# Designing a minibinder against a Dermabacteraceae protease

A helix, a strand edge and a loop rich in arginine ask different things of a binding partner. The helix mixes carboxylates with greasy patches, the strand offers backbone hydrogen bonds, and the loop carries a dense positive charge. All three make up this site on a putative Zn-dependent protease with an MMP-like domain from Dermabacteraceae, and a 94-residue minibinder has to find a fit among them.

Target sequence: MPSPRRRRRGRAFRHDLVPPHLPGYVSRRERFDASVQDAMAEMLQRFPRELEYVEVLAEDVPPSSHVHWEDAVLLGRAFPGDRQSPPQIVVYRRPIEMRVTDAEDLRELVRSVLVQNVASLLGKQPEDIDPDFSL

Starting binder: MIDLEALVVDLDNKIIRLVDAYGGVNFADPKDKEIKIVAPYYDKPEEKTITLAEAVEKYARIMLVERFTDENGRKRTRFREISREEAKRLLGLQ

The predicted pose of the binder on its target:
């Protein structure tokens, strides 16, 4: 049974079907970056003043990627700013990609990670950022 | 008719992503004088051809993707909003 229909945003990603040798092809890394960009654009539209100075970054792996004492799988982190650095949200590509199977899953997980970290930076609950947030 | 959410400049890959409010993504080459924007409607897609300069003015947000290696040797990607003027400079549309 298909899930109940959400907004039709995901059905419009036709570039996922483009072979690598044709115009419009995007690599896996480019697809990841696009997912982050799309989520960030949504957040900026909804919270333009609150996020104006926030820097969003992507890295392949978290620092200390072999440190297993941390409880959470690091998909992203929020860093409060200081005098030398703006507030930052960093998303980690490899851990996110390891948890998804297709472009829609990737987009949804990246968005979820961003929502959670925006909420953390703003001192809000994820549901304040995205009323449909679960997980 | 088309909610034009974001124009995303990715010069490292020589690609421009044109994102609508429905999750549709159109791609353009920064060198193309005209680009196509297609938004899915349920039974009749709306297609429009505009210039790149027009696109920079019409999209609600202009975003930049920058790839770099930081001072610690970590490869990072930065995502930020840029002004339309900065976008024009980056795209050679003075």
């Amino acid at each position: 049974m298909p899930s109940p229909r959400r907004r039709r945003r995901g059905r419009a990603f036709r570039h996922d079907l483009v072979p690598p040798h044709l115009p419009g092809y995007v690599s896996r890394r480019e697809r990841f970056d696009a997912s982050v960009q799309d989520a960030m654009a949504e957040m900026l539209q909804r919270f333009p003043r609150e996020l104006e100075y926030v820097e969003v970054l992507a890295e392949d792996v978290p620092p200390s990627s072999h440190v297993h004492w941390e409880d959470a799988v690091l998909l992203g982190r929020a860093f409060p700013g200081d005098r030398q650095s703006p507030p930052q949200i960093v998303v980690y590509r490899r851990p996110i990609e390891m948890r998804v199977t297709d472009a829609e899953d990737l987009r949804e997980l990246v968005r979820s990670v961003l929502v959670q970290n925006v909420a953390s930076l703003l001192g809000k609950q994820p549901e304040d950022i995205d009323p449909d947030f679960s997980l | 008719m088309i909610d034009l959410e974001a124009l995303v400049v990715d010069l490292d890959n020589k690609i421009i992503r044109l994102v609508d409010a429905y999750g549709g993504v159109n791609f353009a080459d920064p060198k193309d004088k005209e680009i196509k924007i297609v938004a899915p409607y349920y039974d009749k897609p709306e297609e429009k051809t505009i210039t790149l300069a027009e696109a920079v003015e019409k999209y609600a947000r202009i975003m930049l993707v920058e790839r770099f290696t930081d001072e610690n040797g970590r490869k990072r990607t930065r995502f930020r909003e840029i002004s339309r003027e900065e976008a024009k400079r980056l795209l050679g549309l003075q």

All structures and binding effects here are computed, and none is an experimental finding. Each trial puts one mutation into the parent sequence, meaning the best design so far, which changes only when a variant improves on it.

## Trial 1: R61P

The R61P variant, built from the starting design, is predicted to be a far weaker binder. Arg61, in the binder's sixth strand, lies against target Leu44 and hydrogen-bonds to its backbone. Proline cannot donate that bond and fits poorly in strands, either of which could explain why the variant has no reliable pose.

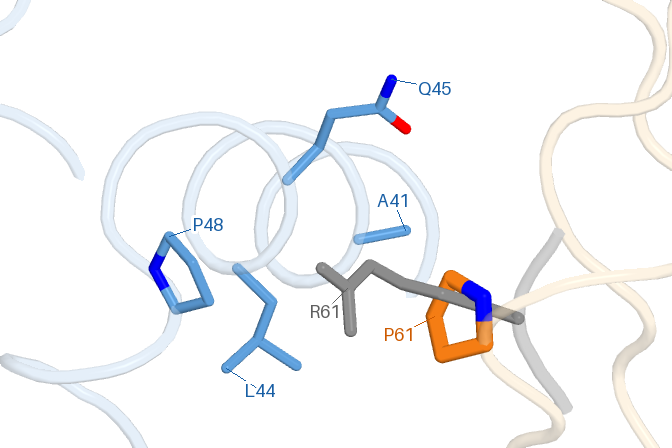
R61P laid onto the parent's pose near target Leu44 and Gln45, with the old side chain gray, the new one orange and target residues blue. Only one of the repeated predictions is pictured each time, with dashes for its possible hydrogen bonds; only those that persist from model to model count as bonds in the text.

## Trial 2: Y22K

The Y22K change seems to hurt predicted binding. Binder Tyr22, in a loop, only grazes target Arg9 and Gly10, and lysine makes no lasting contact. Adding positive charge beside a run of arginines may be the cost.

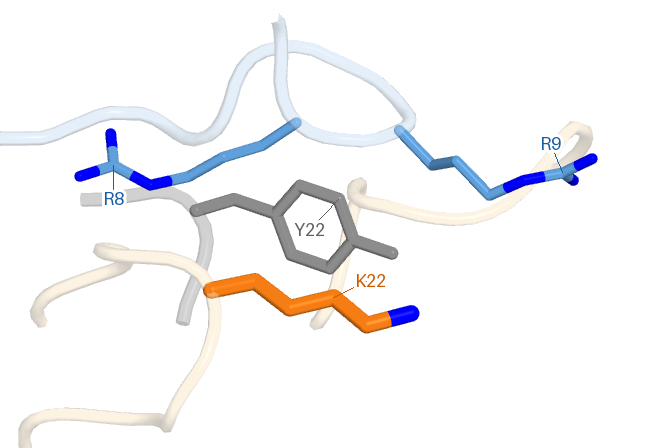
Y22K beside target Arg8 and Arg9.

## Trial 3: T77Y

As a result of T77Y, predicted affinity falls sharply. Thr77, in the binder's seventh strand, pairs backbone to backbone with target Ala58, whereas the variant cannot be placed with confidence. Tyrosine has the same backbone groups, so I suspect its ring is too bulky to let the strands meet.

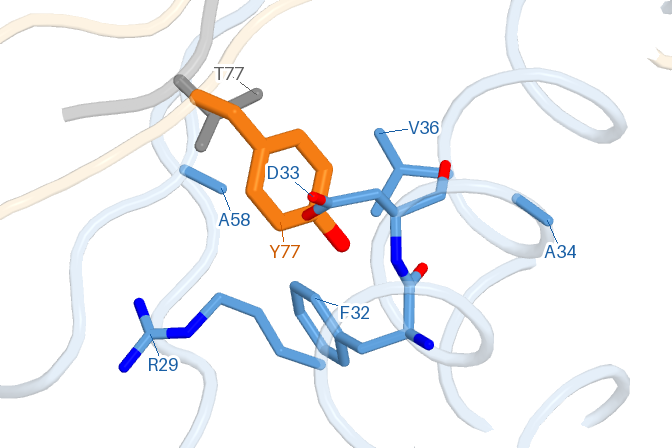
T77Y laid onto the parent's pose near target Arg29, Asp33 and Ala58.

## Trial 4: R78P

For binding to the target, R78P is predicted to be very harmful. Binder Arg78 forms a salt bridge with target Glu55 and rests on Leu57; with proline, no convincing complex emerges. Besides removing the charge, proline probably distorts the strand between the residues that pair with the target's backbone.

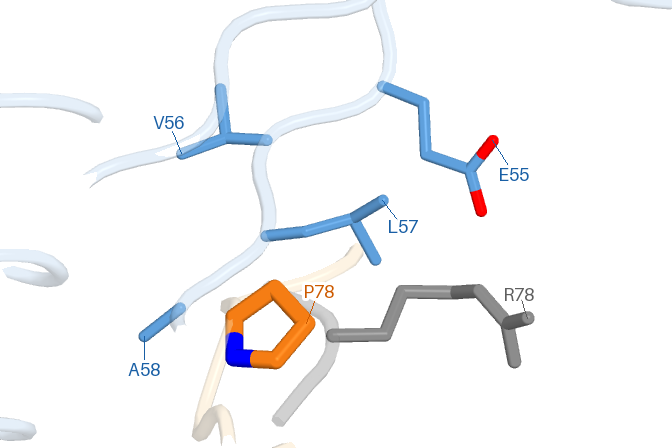
R78P laid onto the parent's pose beside target Glu55 and Leu57.

## Trial 5: G24L

The binder bearing G24L underperforms the parent sequence in the prediction. Its loop residue Gly24 brushes target Ala12, and leucine merely brushes Phe13 instead. These contacts explain little, though the loop may need a backbone conformation that comes easily only to glycine.

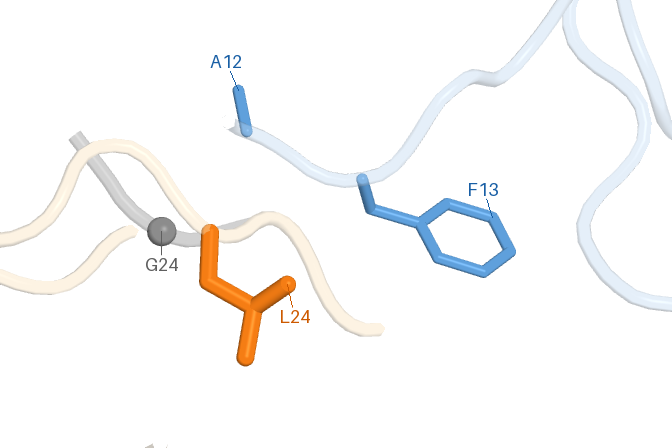
G24L near target Ala12 and Phe13.

## Trial 6: R76N

The R76N variant is modelled as much the weaker binder. Arg76, in the binder's seventh strand, lies along target Glu59 and forms a salt bridge with it, while the variant has no dependable pose. One substitution cannot separate the loss of arginine from the arrival of asparagine, a poor strand former that may unsettle this segment.

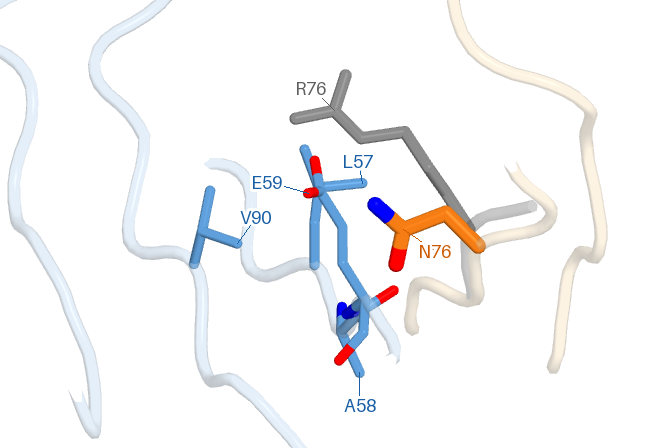
R76N laid onto the parent's pose near target Leu57, Ala58 and Glu59.

## Trial 7: R74K

The R74K change seems to hurt badly in the model. Binder Arg74, earlier in the same strand, only skims target Glu59 and Pro63, yet lysine leaves the docking uncertain. The charge is unchanged, so the broad guanidinium group may matter, but such slight contacts do not account for the loss.

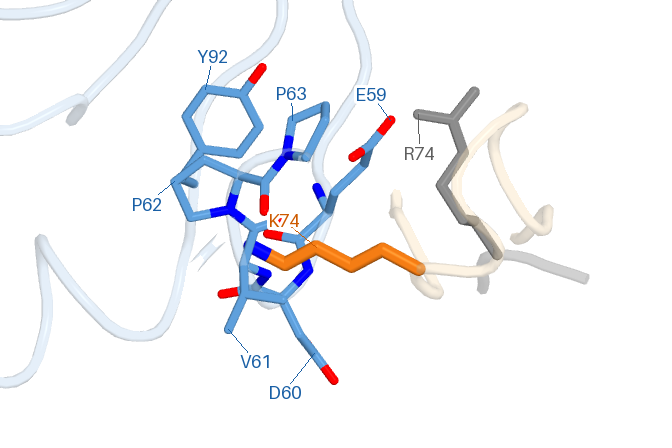
R74K laid onto the parent's pose near target Glu59, Val61 and Pro63.

## Trial 8: F79V

With F79V, computed affinity drops steeply. Binder Phe79 bridges the target's helix (Asp33, Val36, Gln37) and strand (Val56, Leu57, Ala58), and its backbone hydrogen-bonds to Val56. The variant finds no trustworthy pose. Valine suits a strand but is probably too short to fill the space between these elements.

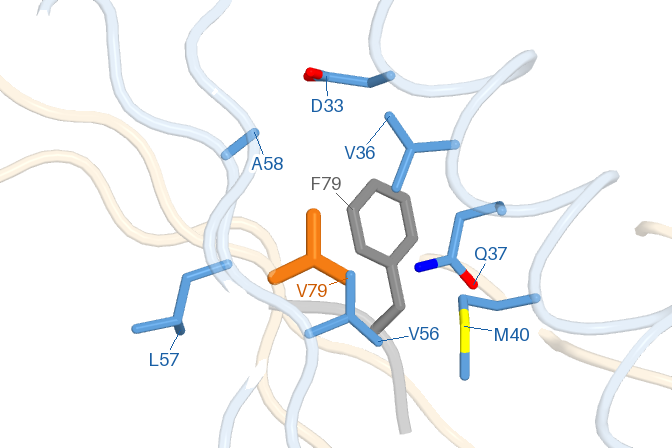
F79V among target Asp33, Val36, Gln37, Val56 and Ala58.

## Trial 9: I2P

For predicted binding, I2P is beneficial. Ile2, in the binder's N-terminal loop, has no persistent target contact, but proline settles against target Gln45, perhaps because its ring stiffens the terminus. Elsewhere, binder Phe27 gains a contact with target Gly24, while binder Arg17 comes near the like charge of target Arg107. I2P joins the parent sequence.

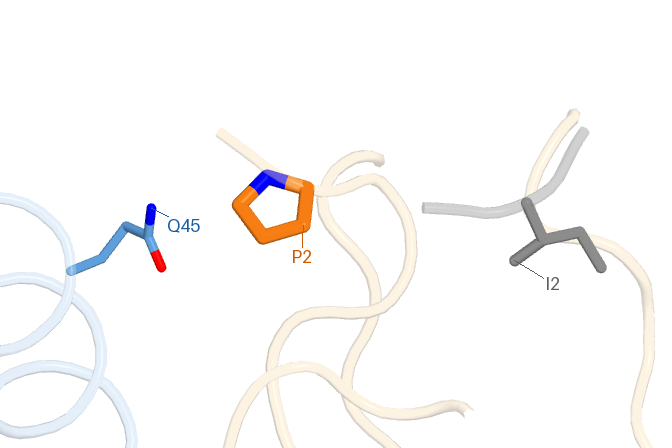
I2P beside target Gln45, with the old binder laid onto the new pose.

## Trial 10: F68I

The binder bearing F68I is predicted to outperform the parent sequence. Phe68, in the sixth strand, rests on target Leu57; isoleucine gives up that contact and the pose shifts. Binder Arg17 gains a hydrogen bond to target Gln37, and binder Arg80 meets target Glu55.

In exchange, binder Asp20 and Val38 let go of target Arg11, and binder Phe27 leaves target Gly24. The benefit probably comes from this reseating, since isoleucine itself has no regular partner. F68I is carried forward with I2P.

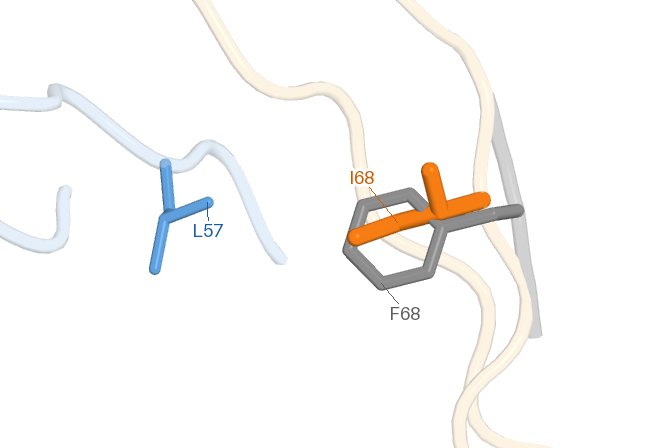
F68I beside target Leu57.

## Trial 11: R17M

Built on this new parent, the R17M variant is a far weaker binder by prediction. From the binder's second strand, Arg17 lies on target Ala34, hydrogen-bonds to Gln37 and forms a salt bridge with Asp38. Methionine offers length without that polar chemistry, which may be why no well-defined complex results.

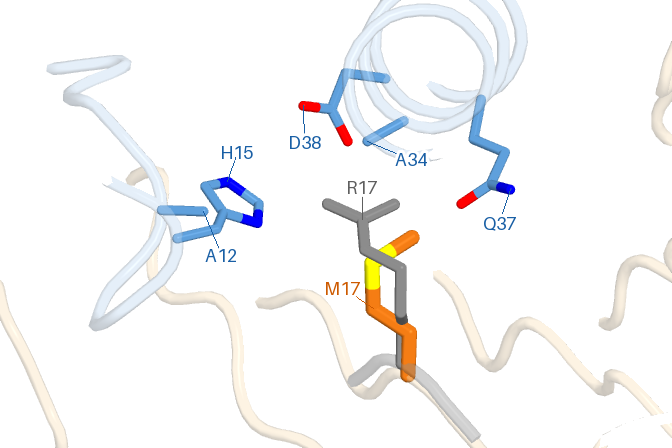
R17M laid onto the parent's pose near target Ala34, Gln37 and Asp38.

## Trial 12: F27H

The F27H change seems to hurt modelled binding severely. Phe27, in the binder's third strand, now only grazes target His15. Histidine hydrogen-bonds to target Glu30, but the pose moves. Binder Phe79 gains contact with target Leu57 and Ala58, while binder Arg67 approaches the like charge of target Arg29.

Binder Arg17 also loses its salt bridge to target Asp38, and binder Met63 and Arg80 leave target Ala41 and Glu55, respectively. The new hydrogen bond apparently cannot pay for the rearrangement.

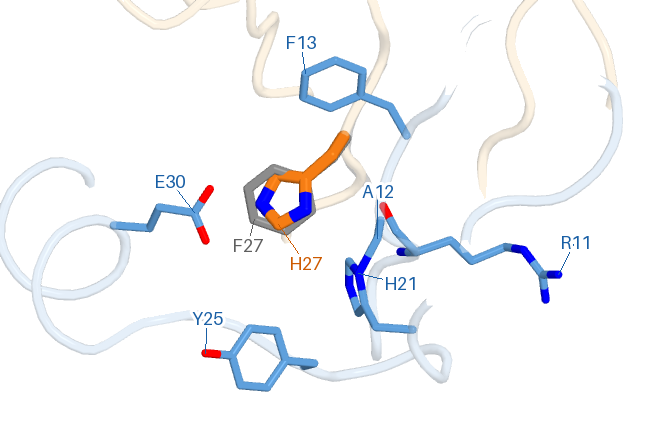
F27H near target Phe13, His21 and Glu30, with the old binder laid onto the new pose.

## Trial 13: V8L

As a result of V8L, predicted affinity decreases greatly. Either side chain reaches target Gln37 from the binder's first strand, but leucine shifts the pose. Binder Phe79 gains target Leu57 and Ala58, while binder Arg78 and Arg80 stop packing against target Glu55. The extra bulk may lever the binder out of position.

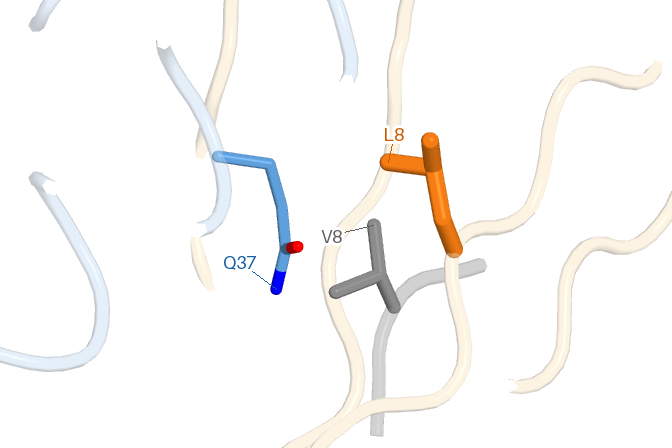
V8L against target Gln37.

## Trial 14: R61H

For binding to the target, R61H is computed to be beneficial. In the current parent, binder Arg61 only leans on target Leu44. Histidine recovers the hydrogen bond to that residue's backbone and touches Gln45 as well. Binder Pro2 adds a backbone hydrogen bond to target Gln45, and binder Glu5 also closes on it.

A compact ring that can donate a hydrogen bond, as proline cannot, seems to suit this end of the helix. R61H joins the parent sequence.

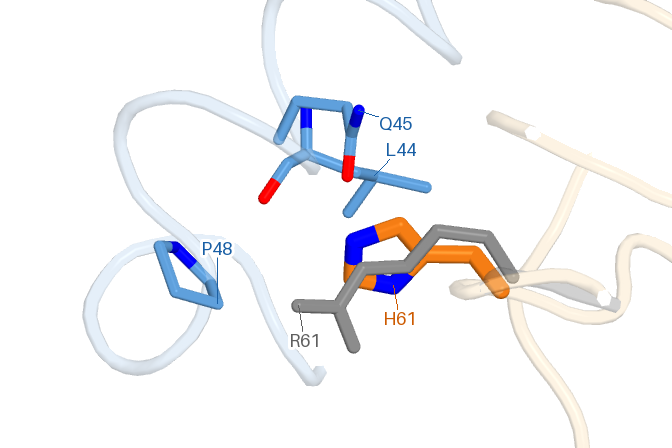
R61H beside target Leu44, Gln45 and Pro48.

## Trial 15: T77V

The binder bearing T77V is expected to perform much like the parent sequence, which is retained. Valine keeps the backbone bond to target Ala58 and nearly matches threonine in shape. Taken with T77Y, this suggests that size matters here and the hydroxyl does not.

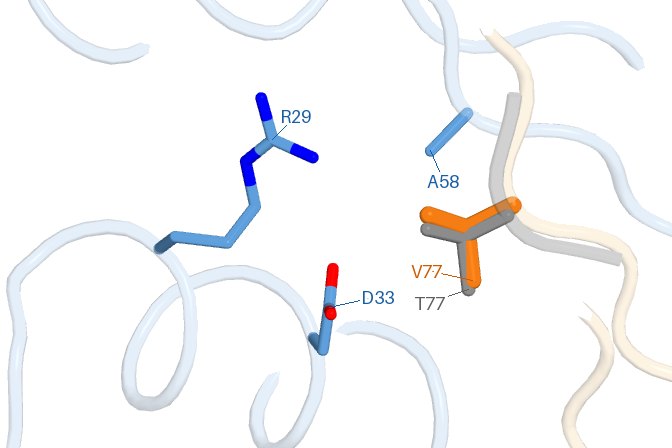
T77V near target Arg29, Asp33 and Ala58.

## Trial 16: R17L

The R17L variant is predicted to be far weaker than its parent. Leucine cannot reproduce binder Arg17's hydrogen bond to target Gln37 or its salt bridge to Asp38, and the pose is again unresolved. As with methionine, hydrophobic bulk appears to be no substitute for the charged tip.

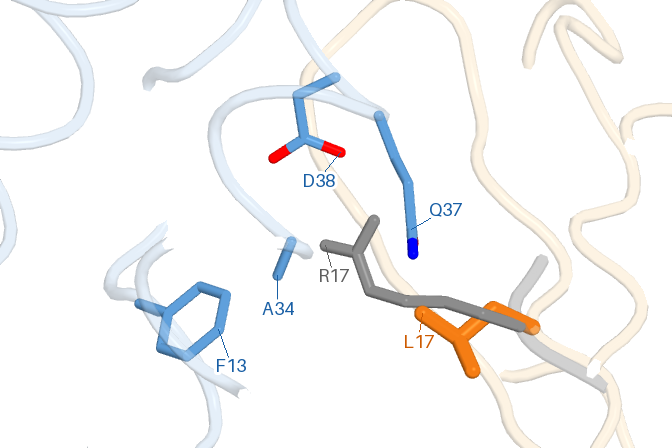
R17L laid onto the parent's pose near target Ala34, Gln37 and Asp38.

## Trial 17: R76A

The R76A change seems to do essentially nothing to predicted binding, and the parent stands. Alanine gives up binder Arg76's salt bridge to target Glu59 and only grazes Ala58 and Glu59. That bridge therefore looks dispensable here, so the R76N result may reflect asparagine itself or the earlier parent in which it was tried.

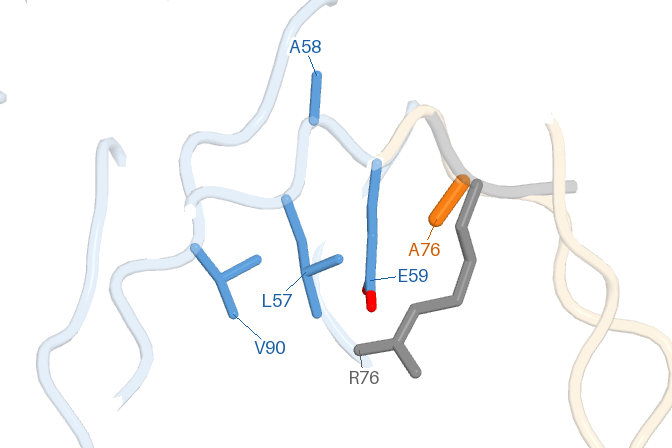
R76A near target Ala58 and Glu59.

## What this target wants

The best design carries I2P/R61H/F68I. It is predicted to bind far better than the starting design, with a confidently modelled interface.

Final binder: MPDLEALVVDLDNKIIRLVDAYGGVNFADPKDKEIKIVAPYYDKPEEKTITLAEAVEKYAHIMLVERITDENGRKRTRFREISREEAKRLLGLQ

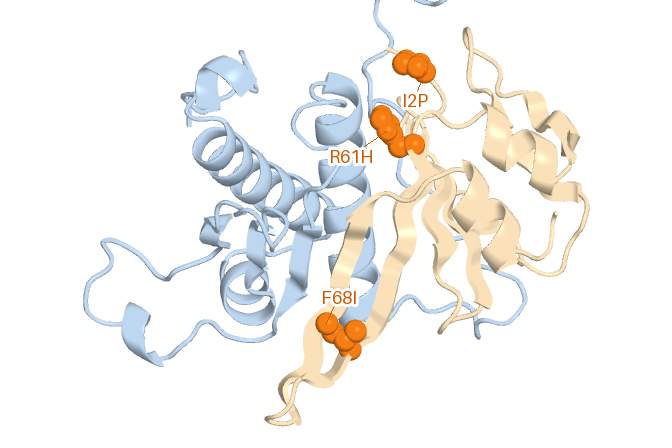
The final complex, with the target pale blue, the binder pale orange and the side chains that differ from the start as orange spheres.

The predictions favor an intact binder strand paired with target Val56 and Ala58. It needs a small, β-branched residue at binder position 77 and a large aromatic at 79 to span the target's helix and strand. Binder Arg78 complements target Glu55, although only proline was tried in its place. Binder Arg74 is worth keeping and, in the final model, reaches target Glu59 and the backbone of Val61, whereas position 76 tolerates alanine.

Along the target's helix, the models favor binder Arg17 for Gln37 and Asp38, a compact Val8 against Gln37, and Pro2 and His61 around Leu44 and Gln45. Isoleucine is preferred to phenylalanine at binder position 68, apparently for the pose it allows. Facing the target's N-terminal loop, they favor keeping binder Tyr22, Gly24 and Phe27, the last finally resting on target Leu17, Val18 and Pro19.

The changes they disfavor in the binder are proline in the contacting strands, extra bulk at 8, 24 or 77, a smaller residue at 79, a hydrophobe at 17, lysine at 22 or 74, histidine at 27 and asparagine at 76.